A nanobody against a DUF7417 domain-containing protein

The starting design is a 118-residue nanobody that rests all three of its binding loops, the CDRs, on a largely helical surface of a DUF7417 domain-containing protein.

Target sequence: MTDSIEADEAPPKRHMTTLEACLICEGEKEADEATVLEAWAYLIRTGVVWSLQGFYGRTAADLIEGGTISRDGKVLV

Starting nanobody: QVQLVESGGGLVQPGGSLRLSCVDSRSSGFIISSNWYRQAPGKERELVAALYFSGRTNYADSVKGRFTISRDNAKNTVYLQMRDLKPEDTAVYYCNLRRASPSSGGPWGQGTQVTVSS

Structure prediction before any mutation:
Amino acid sequence: MTDSIEADEAPPKRHMTTLEACLICEGEKEADEATVLEAWAYLIRTGVVWSLQGFYGRTAADLIEGGTISRDGKVLV
Amino acid sequence: QVQLVESGGGLVQPGGSLRLSCVDSRSSGFIISSNWYRQAPGKERELVAALYFSGRTNYADSVKGRFTISRDNAKNTVYLQMRDLKPEDTAVYYCNLRRASPSSGGPWGQGTQVTVSS
Repeated sequence: MTDSIEADEAPPKRHMTTLEACLICEGEKEADEATVLEAWAYLIRTGVVWSLQGFYGRTAADLIEGGTISRDGKVLV
Repeated sequence: QVQLVESGGGLVQPGGSLRLSCVDSRSSGFIISSNWYRQAPGKERELVAALYFSGRTNYADSVKGRFTISRDNAKNTVYLQMRDLKPEDTAVYYCNLRRASPSSGGPWGQGTQVTVSS
């Protein structure tokens, strides 16, 4: 009988880092529309978006006001 | 450099109609909102209408029911249909396309003049 340490090793669900999200949002890293929205949703969900340059806050506000991403950072479209 | 081109303005009598057009010569891009602003002499630029990626629209109270924003994706063109125009609508009208990236942000075009006068 093998007690596998891998029992806890289901692949981690893919997660976005703050650095990766910023690179995508700034256009430094190429991504499709779905991934771009996911990056913005991540920054909104974590609250980091409001601590960054004004471009981030203005763009996040537009995405929320427009009903594209919820205040909780869920993509709605 | 590629830029926004507004057109369709002109001199019109009160109660008249105009349709403004905005063409972005860049053929693509992930646009999260399309917006019309206006600026009258001595006043600050104000949002008139917005069309968001979701399809939601928003209008300044002063134009609700009279102005309609729309987009024709096949022509890469955003429209502002203006009806029942009033002297208070006199301004230079600017189109703005907000993208999800700052490197292709929406620089202002030169605008199109709308003058509503008897």

CDR1 lies against the target's Val36, Leu37, Asp62 and Leu63. CDR2 covers the helix end at target Glu65 and Gly66, while CDR3 reaches target Glu26, Trp40, Phe55 and Asp62. Numbering is sequential along each chain, with no antibody scheme.

Nothing here is measured in a lab: both the structures and the effects of the swaps are computed predictions. Each step changes the current lead, the best nanobody so far, and is compared with it.

The first step is p.Phe30Met, in CDR1, where the phenylalanine rests on target Glu33, Val36 and Leu37. The variant ranks better and becomes the current lead. Methionine touches the same three residues, so the contacts alone do not explain the gain, though a flexible chain may fit this helix more comfortably than a rigid ring.

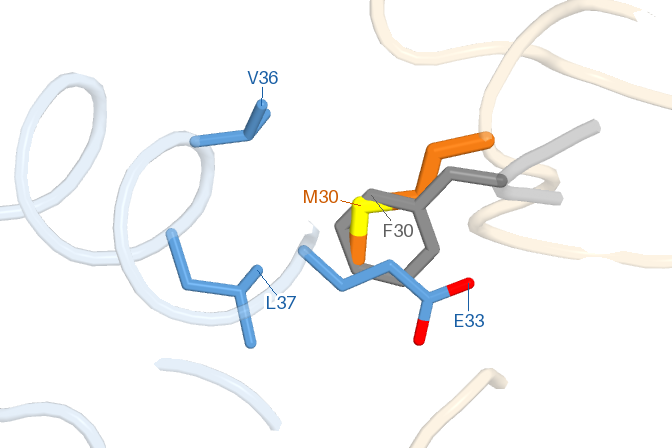
The p.Phe30Met swap, with the old side chain gray, the new one orange, and target Glu33, Val36 and Leu37 blue. Throughout, dashed lines are the polar contacts of just the one model drawn; the text counts only contacts that most of the models share.

Step two pairs p.Ser33Leu in CDR1 with p.Arg98Phe in CDR3. Ser33 hydrogen-bonds to target Asp62, and Arg98 forms a salt bridge to it while sitting near the target's like-charged Arg58. Predicted affinity is far lower. Leucine lies against the aspartate and phenylalanine only grazes it, probably leaving a charged group covered but short of polar partners.

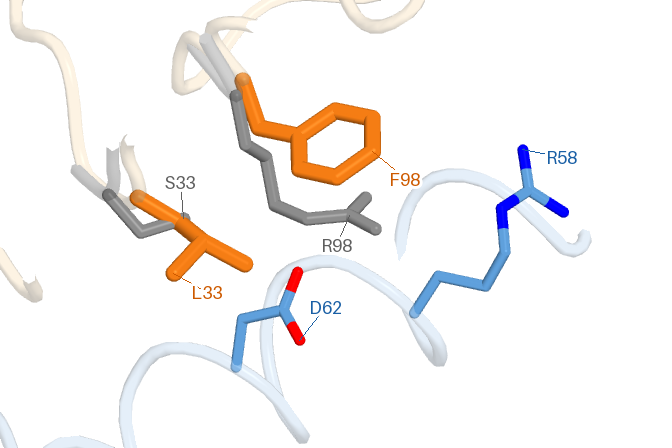
The swaps p.Ser33Leu and p.Arg98Phe beside target Arg58 and Asp62.

Step three changes the same two partners of target Asp62 with p.Ser33Met and p.Arg98Gly. The predicted effect is strongly negative. Methionine touches the aspartate without a hydrogen bond, glycine makes no lasting contact, and the nanobody's Ile32 and Tyr52 lose touch with it. Removing both polar partners is again a plausible cause.

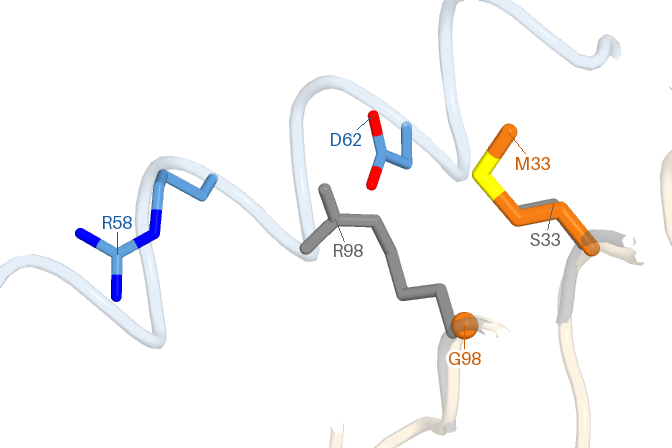
The swaps p.Ser33Met and p.Arg98Gly beside target Arg58 and Asp62.

Step four combines p.Arg56Leu in CDR2 and p.Ala100Leu in CDR3. Arg56 hydrogen-bonds to the backbone of target Glu65 and leans on Gly66, while Ala100 bonds through its own backbone to target Trp40. This design ranks far worse. Leu56 only skims the surface, and Leu100 reaches target Val36, Leu37 and Leu63 but loses the Trp40 bond. Other contacts slip too, suggesting that the added bulk displaces its neighbours.

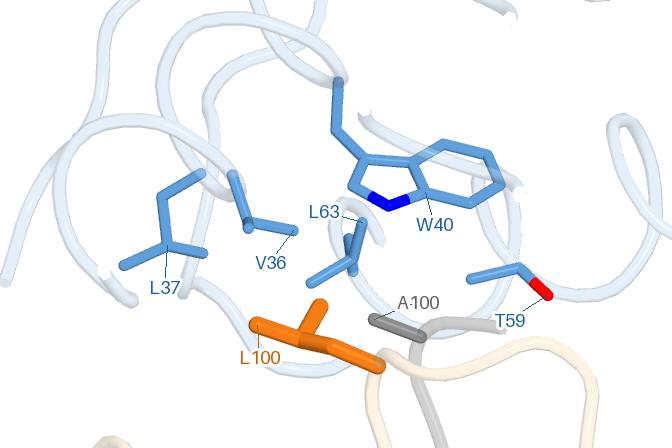
The p.Ala100Leu swap among target Val36, Leu37, Trp40 and Leu63.

Step five, p.Thr57Glu, alters a CDR2 residue with no stable target contact. The ranking is essentially unchanged, and the swap is dropped. Glutamate finds no partner either, which probably explains why its charge matters so little.

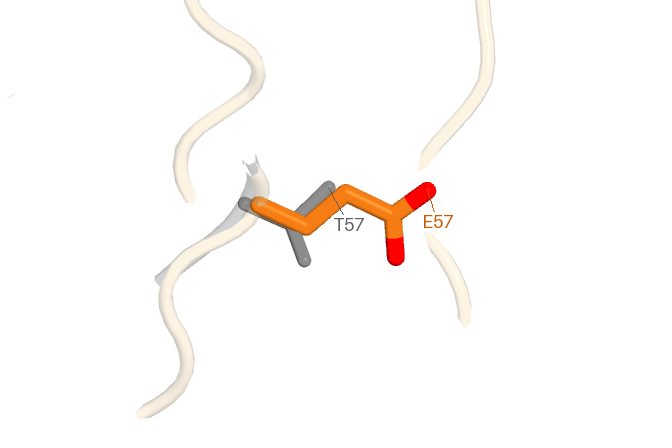
The p.Thr57Glu swap, with no target residue near enough to draw.

Step six makes p.Ala100Ile and p.Pro102Ile in CDR3, where the alanine's backbone bonds to target Trp40 and the proline sits against target Glu26 and Phe55. Predicted affinity is lower. Ile100 keeps the bond and adds contact with target Val36 and Leu37, but Ile102 merely brushes target Cys25 and Phe55. As in step four, the nanobody's Met30 and Phe53 each lose a contact, so crowding at 100, looser packing at 102, or both may be responsible.

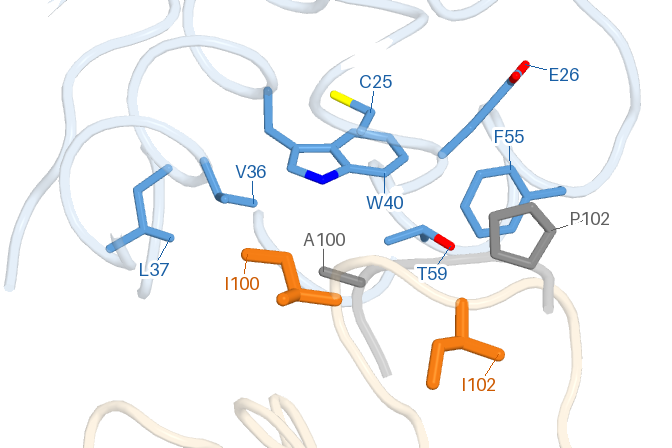
The swaps p.Ala100Ile and p.Pro102Ile with target Glu26, Val36, Leu37, Trp40 and Phe55.

Step seven brings p.Ser33Phe and p.Pro102Gly, replacing the serine bonded to target Asp62 and the proline on target Glu26 and Phe55. The result ranks far worse. Its placement is too uncertain to read contacts from, but phenylalanine cannot supply the serine's hydrogen bond, and glycine may loosen CDR3.

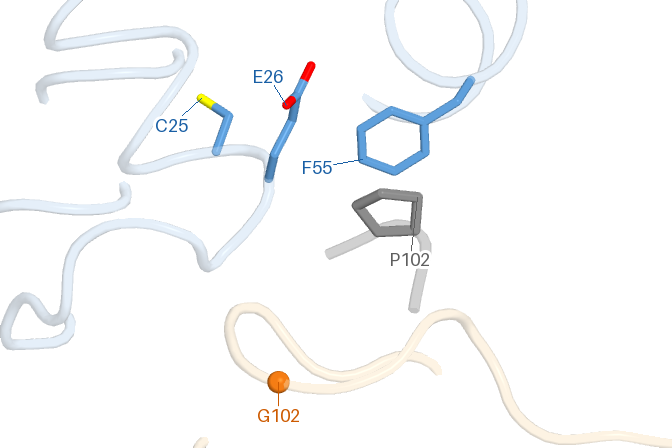
The p.Pro102Gly swap laid onto the earlier pose, near target Cys25, Glu26 and Phe55.

Step eight is p.Ile32Lys with p.Tyr52Lys. Ile32, in CDR1, touches target Asp62 and Leu63, and Tyr52, in CDR2, covers target Asp62, Glu65 and Gly66. Predicted affinity falls sharply, and no reliable binding arrangement emerges. Although this helix is acidic, it may need the packing of these side chains more than extra positive charge.

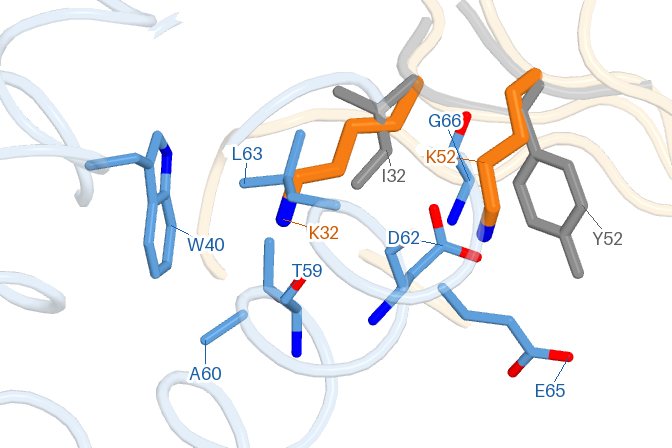
The swaps p.Ile32Lys and p.Tyr52Lys laid onto the earlier pose, near target Asp62, Leu63, Glu65 and Gly66.

Step nine joins p.Ser33Asn, at the hydrogen bond to target Asp62, with p.Phe53Arg, where a CDR2 ring rests on target Leu37, Thr68 and Val77. The predicted effect is large and negative. Arginine gains a salt bridge to target Glu33 but leaves Leu37 and Val77, and asparagine fails to engage Asp62. The new charge pair apparently cannot repay those losses.

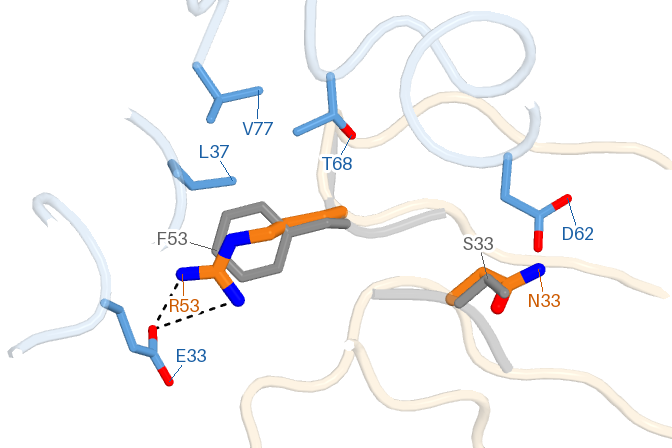
The swaps p.Ser33Asn and p.Phe53Arg with target Glu33, Leu37, Asp62, Thr68 and Val77.

In step ten, p.Tyr52Met replaces the ring over target Asp62, Glu65 and Gly66, and p.Ala100Trp replaces the alanine bonded to target Trp40. The pair ranks far worse and cannot be placed reliably. Tryptophan may be too large for the site, though losing the tyrosine could matter as much.

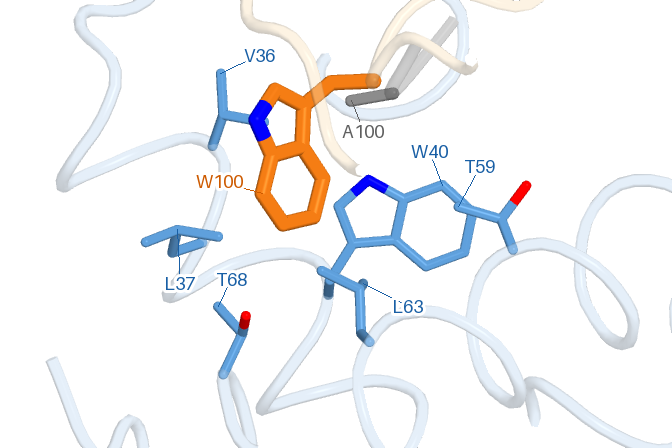
The p.Ala100Trp swap laid onto the earlier pose, near target Val36, Leu37, Trp40 and Leu63.

Step eleven tries p.Phe53Leu and p.Ser54His in CDR2. The phenylalanine contacts target Leu37, Thr68 and Val77, and the serine hydrogen-bonds with target Gly66 and Thr68. Predicted affinity is much lower. Leucine scarcely reaches Thr68, and histidine settles on Val77 with neither bond. Lost packing and lost hydrogen bonds may both contribute.

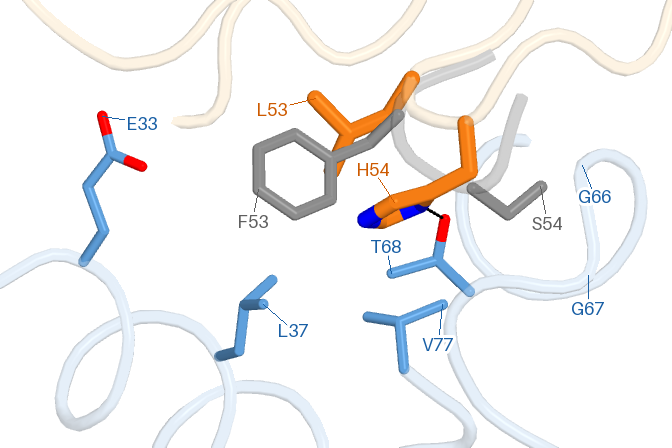
The swaps p.Phe53Leu and p.Ser54His with target Leu37, Gly66, Thr68 and Val77.

Step twelve makes p.Asn58Lys in CDR2 and p.Ser101Val in CDR3. The asparagine lightly touches target Glu65, and the serine grazes target Cys25, Glu26, Gly27 and Phe55. The predicted effect is positive, so both swaps join Met30 in the current lead. Lysine forms a salt bridge with Glu65, and valine nestles against Cys25 and Gly27. Firming up marginal contacts probably helps, though neither swap can be credited alone.

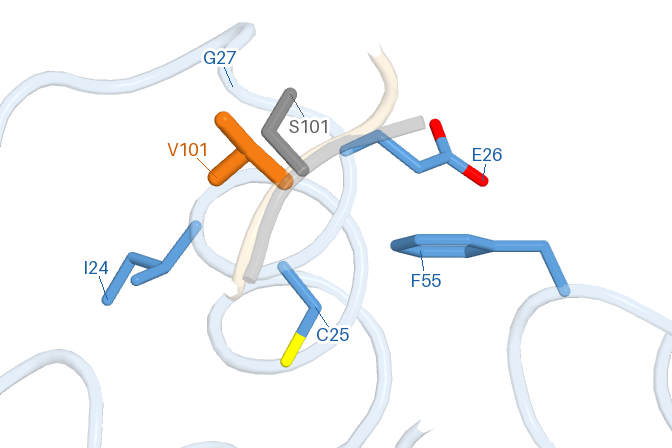
The p.Ser101Val swap beside target Cys25, Glu26, Gly27 and Phe55.

Step thirteen combines p.Ile32Glu, at the contact with target Asp62 and Leu63, and p.Phe53Leu, where the ring now rests on target Thr68 and Val77. It ranks far worse. Both new side chains make only glancing contacts, and the nanobody's Ser33 loses its bond to Asp62. Glutamate may repel that aspartate, while leucine again seems a poor substitute for the ring.

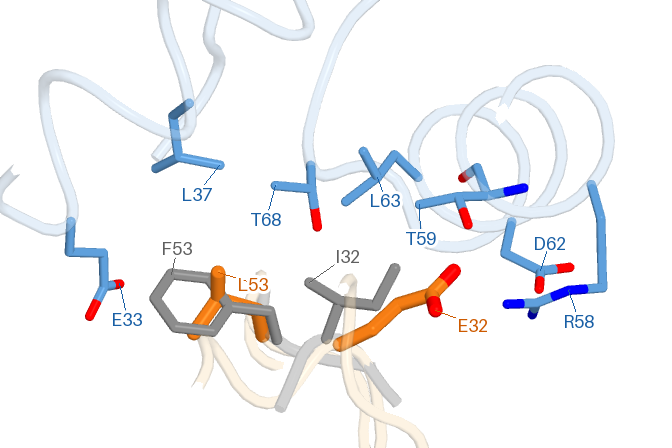
The swaps p.Ile32Glu and p.Phe53Leu with target Arg58, Thr59, Asp62, Leu63 and Thr68.

Step fourteen, p.Lys58Arg, changes the lysine paired with target Glu65. Predicted affinity holds about level, and lysine stays. Arginine makes the same salt bridge, and the nanobody's Phe53 regains target Leu37. Either positive side chain appears to serve.

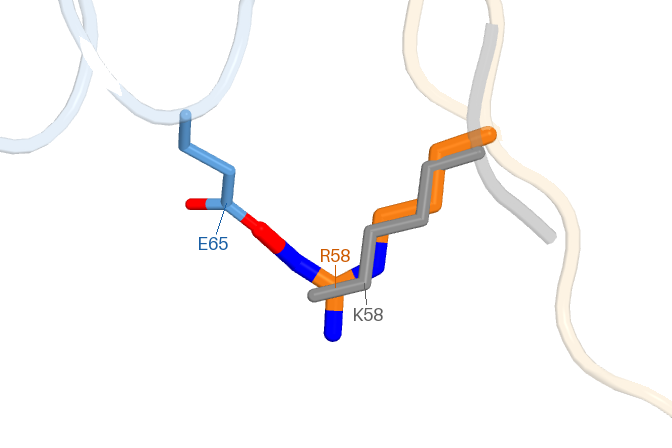
The p.Lys58Arg swap beside target Glu65.

Step fifteen is p.Arg56Ile, replacing the arginine that bonds to the backbone of target Glu65 and touches Gly66. The predicted effect is roughly neutral, and the swap is not kept. Isoleucine only brushes target Gly66 and Gly67, but the nanobody's Lys58 takes over the backbone bond, which may compensate. Step four lacked that lysine, so this does not settle which swap hurt there.

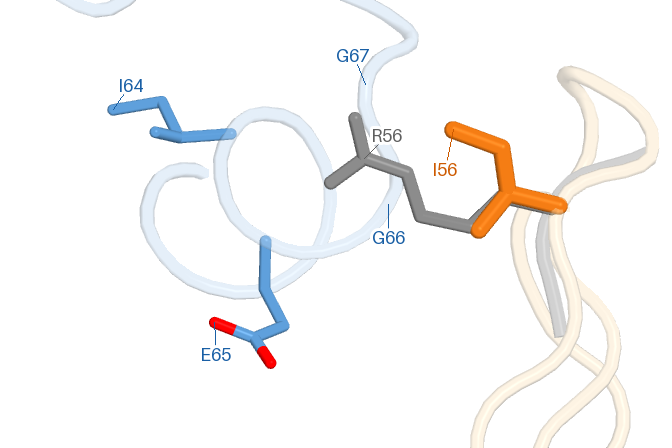
The p.Arg56Ile swap beside target Glu65, Gly66 and Gly67.

Step sixteen pairs p.Arg98Thr, at the salt bridge to target Asp62, with p.Pro102Arg, at the contact with target Glu26 and Phe55. The design ranks better, and both swaps are kept. Threonine still touches Asp62, without the bridge. Arg102 preserves the proline's contacts and adds a salt bridge to target Glu26, a hydrogen bond to target Gln53 and a backbone-to-backbone bond with target Cys25. Val101 shifts from target Gly27 to Val36. The new polar network plausibly outweighs the lost bridge, although neither swap is tested alone.

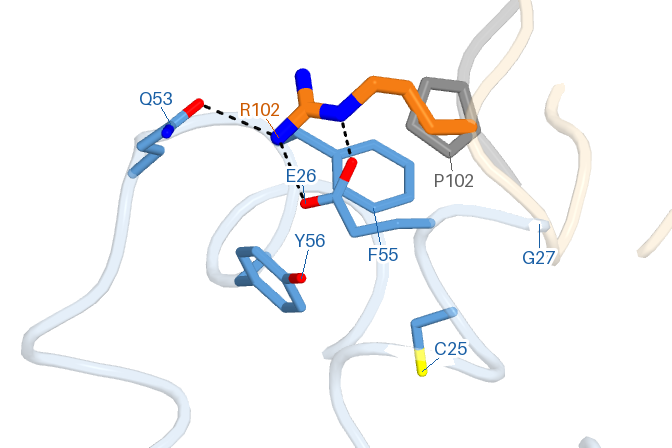
The p.Pro102Arg swap with target Cys25, Glu26, Gln53 and Phe55.

This is the best design overall, carrying p.Phe30Met, p.Asn58Lys, p.Arg98Thr, p.Ser101Val and p.Pro102Arg. It ranks far better than the start, and its interface is predicted with confidence.

Final nanobody: QVQLVESGGGLVQPGGSLRLSCVDSRSSGMIISSNWYRQAPGKERELVAALYFSGRTKYADSVKGRFTISRDNAKNTVYLQMRDLKPEDTAVYYCNLTRAVRSSGGPWGQGTQVTVSS

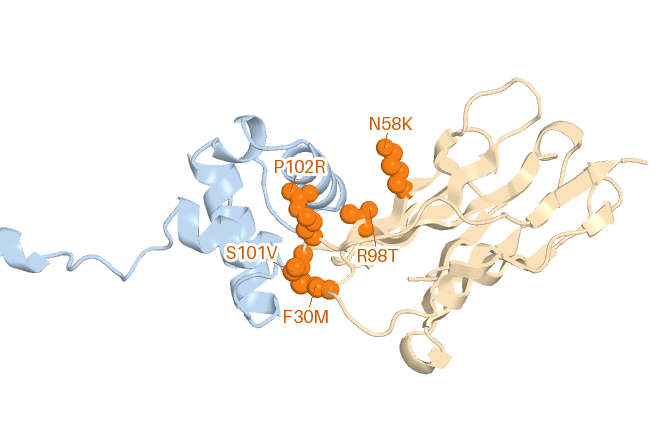
The final complex, with the target pale blue, the nanobody pale orange and the side chains changed from the start as orange spheres.

The predictions favor preserving the core around the target's Asp62 and the end of its helix. On the nanobody, that means hydrophobic Ile32, small hydrogen-bonding serines at 33 and 54, and aromatic rings at 52 and 53, along with a small residue at 100 whose backbone can reach target Trp40. These positions change only in pairs, so their individual importance is inferred.

Around that core, the predictions favor methionine at 30, a positive charge at 58 facing target Glu65, valine at 101, and arginine at 102 facing target Glu26, accompanied by threonine at 98. Position 57 appears tolerant, as does 56 when Lys58 is present. They argue against adding bulk at 33 or 100, placing charges at 32, 52 or 53, and stripping target Asp62 of its polar partners.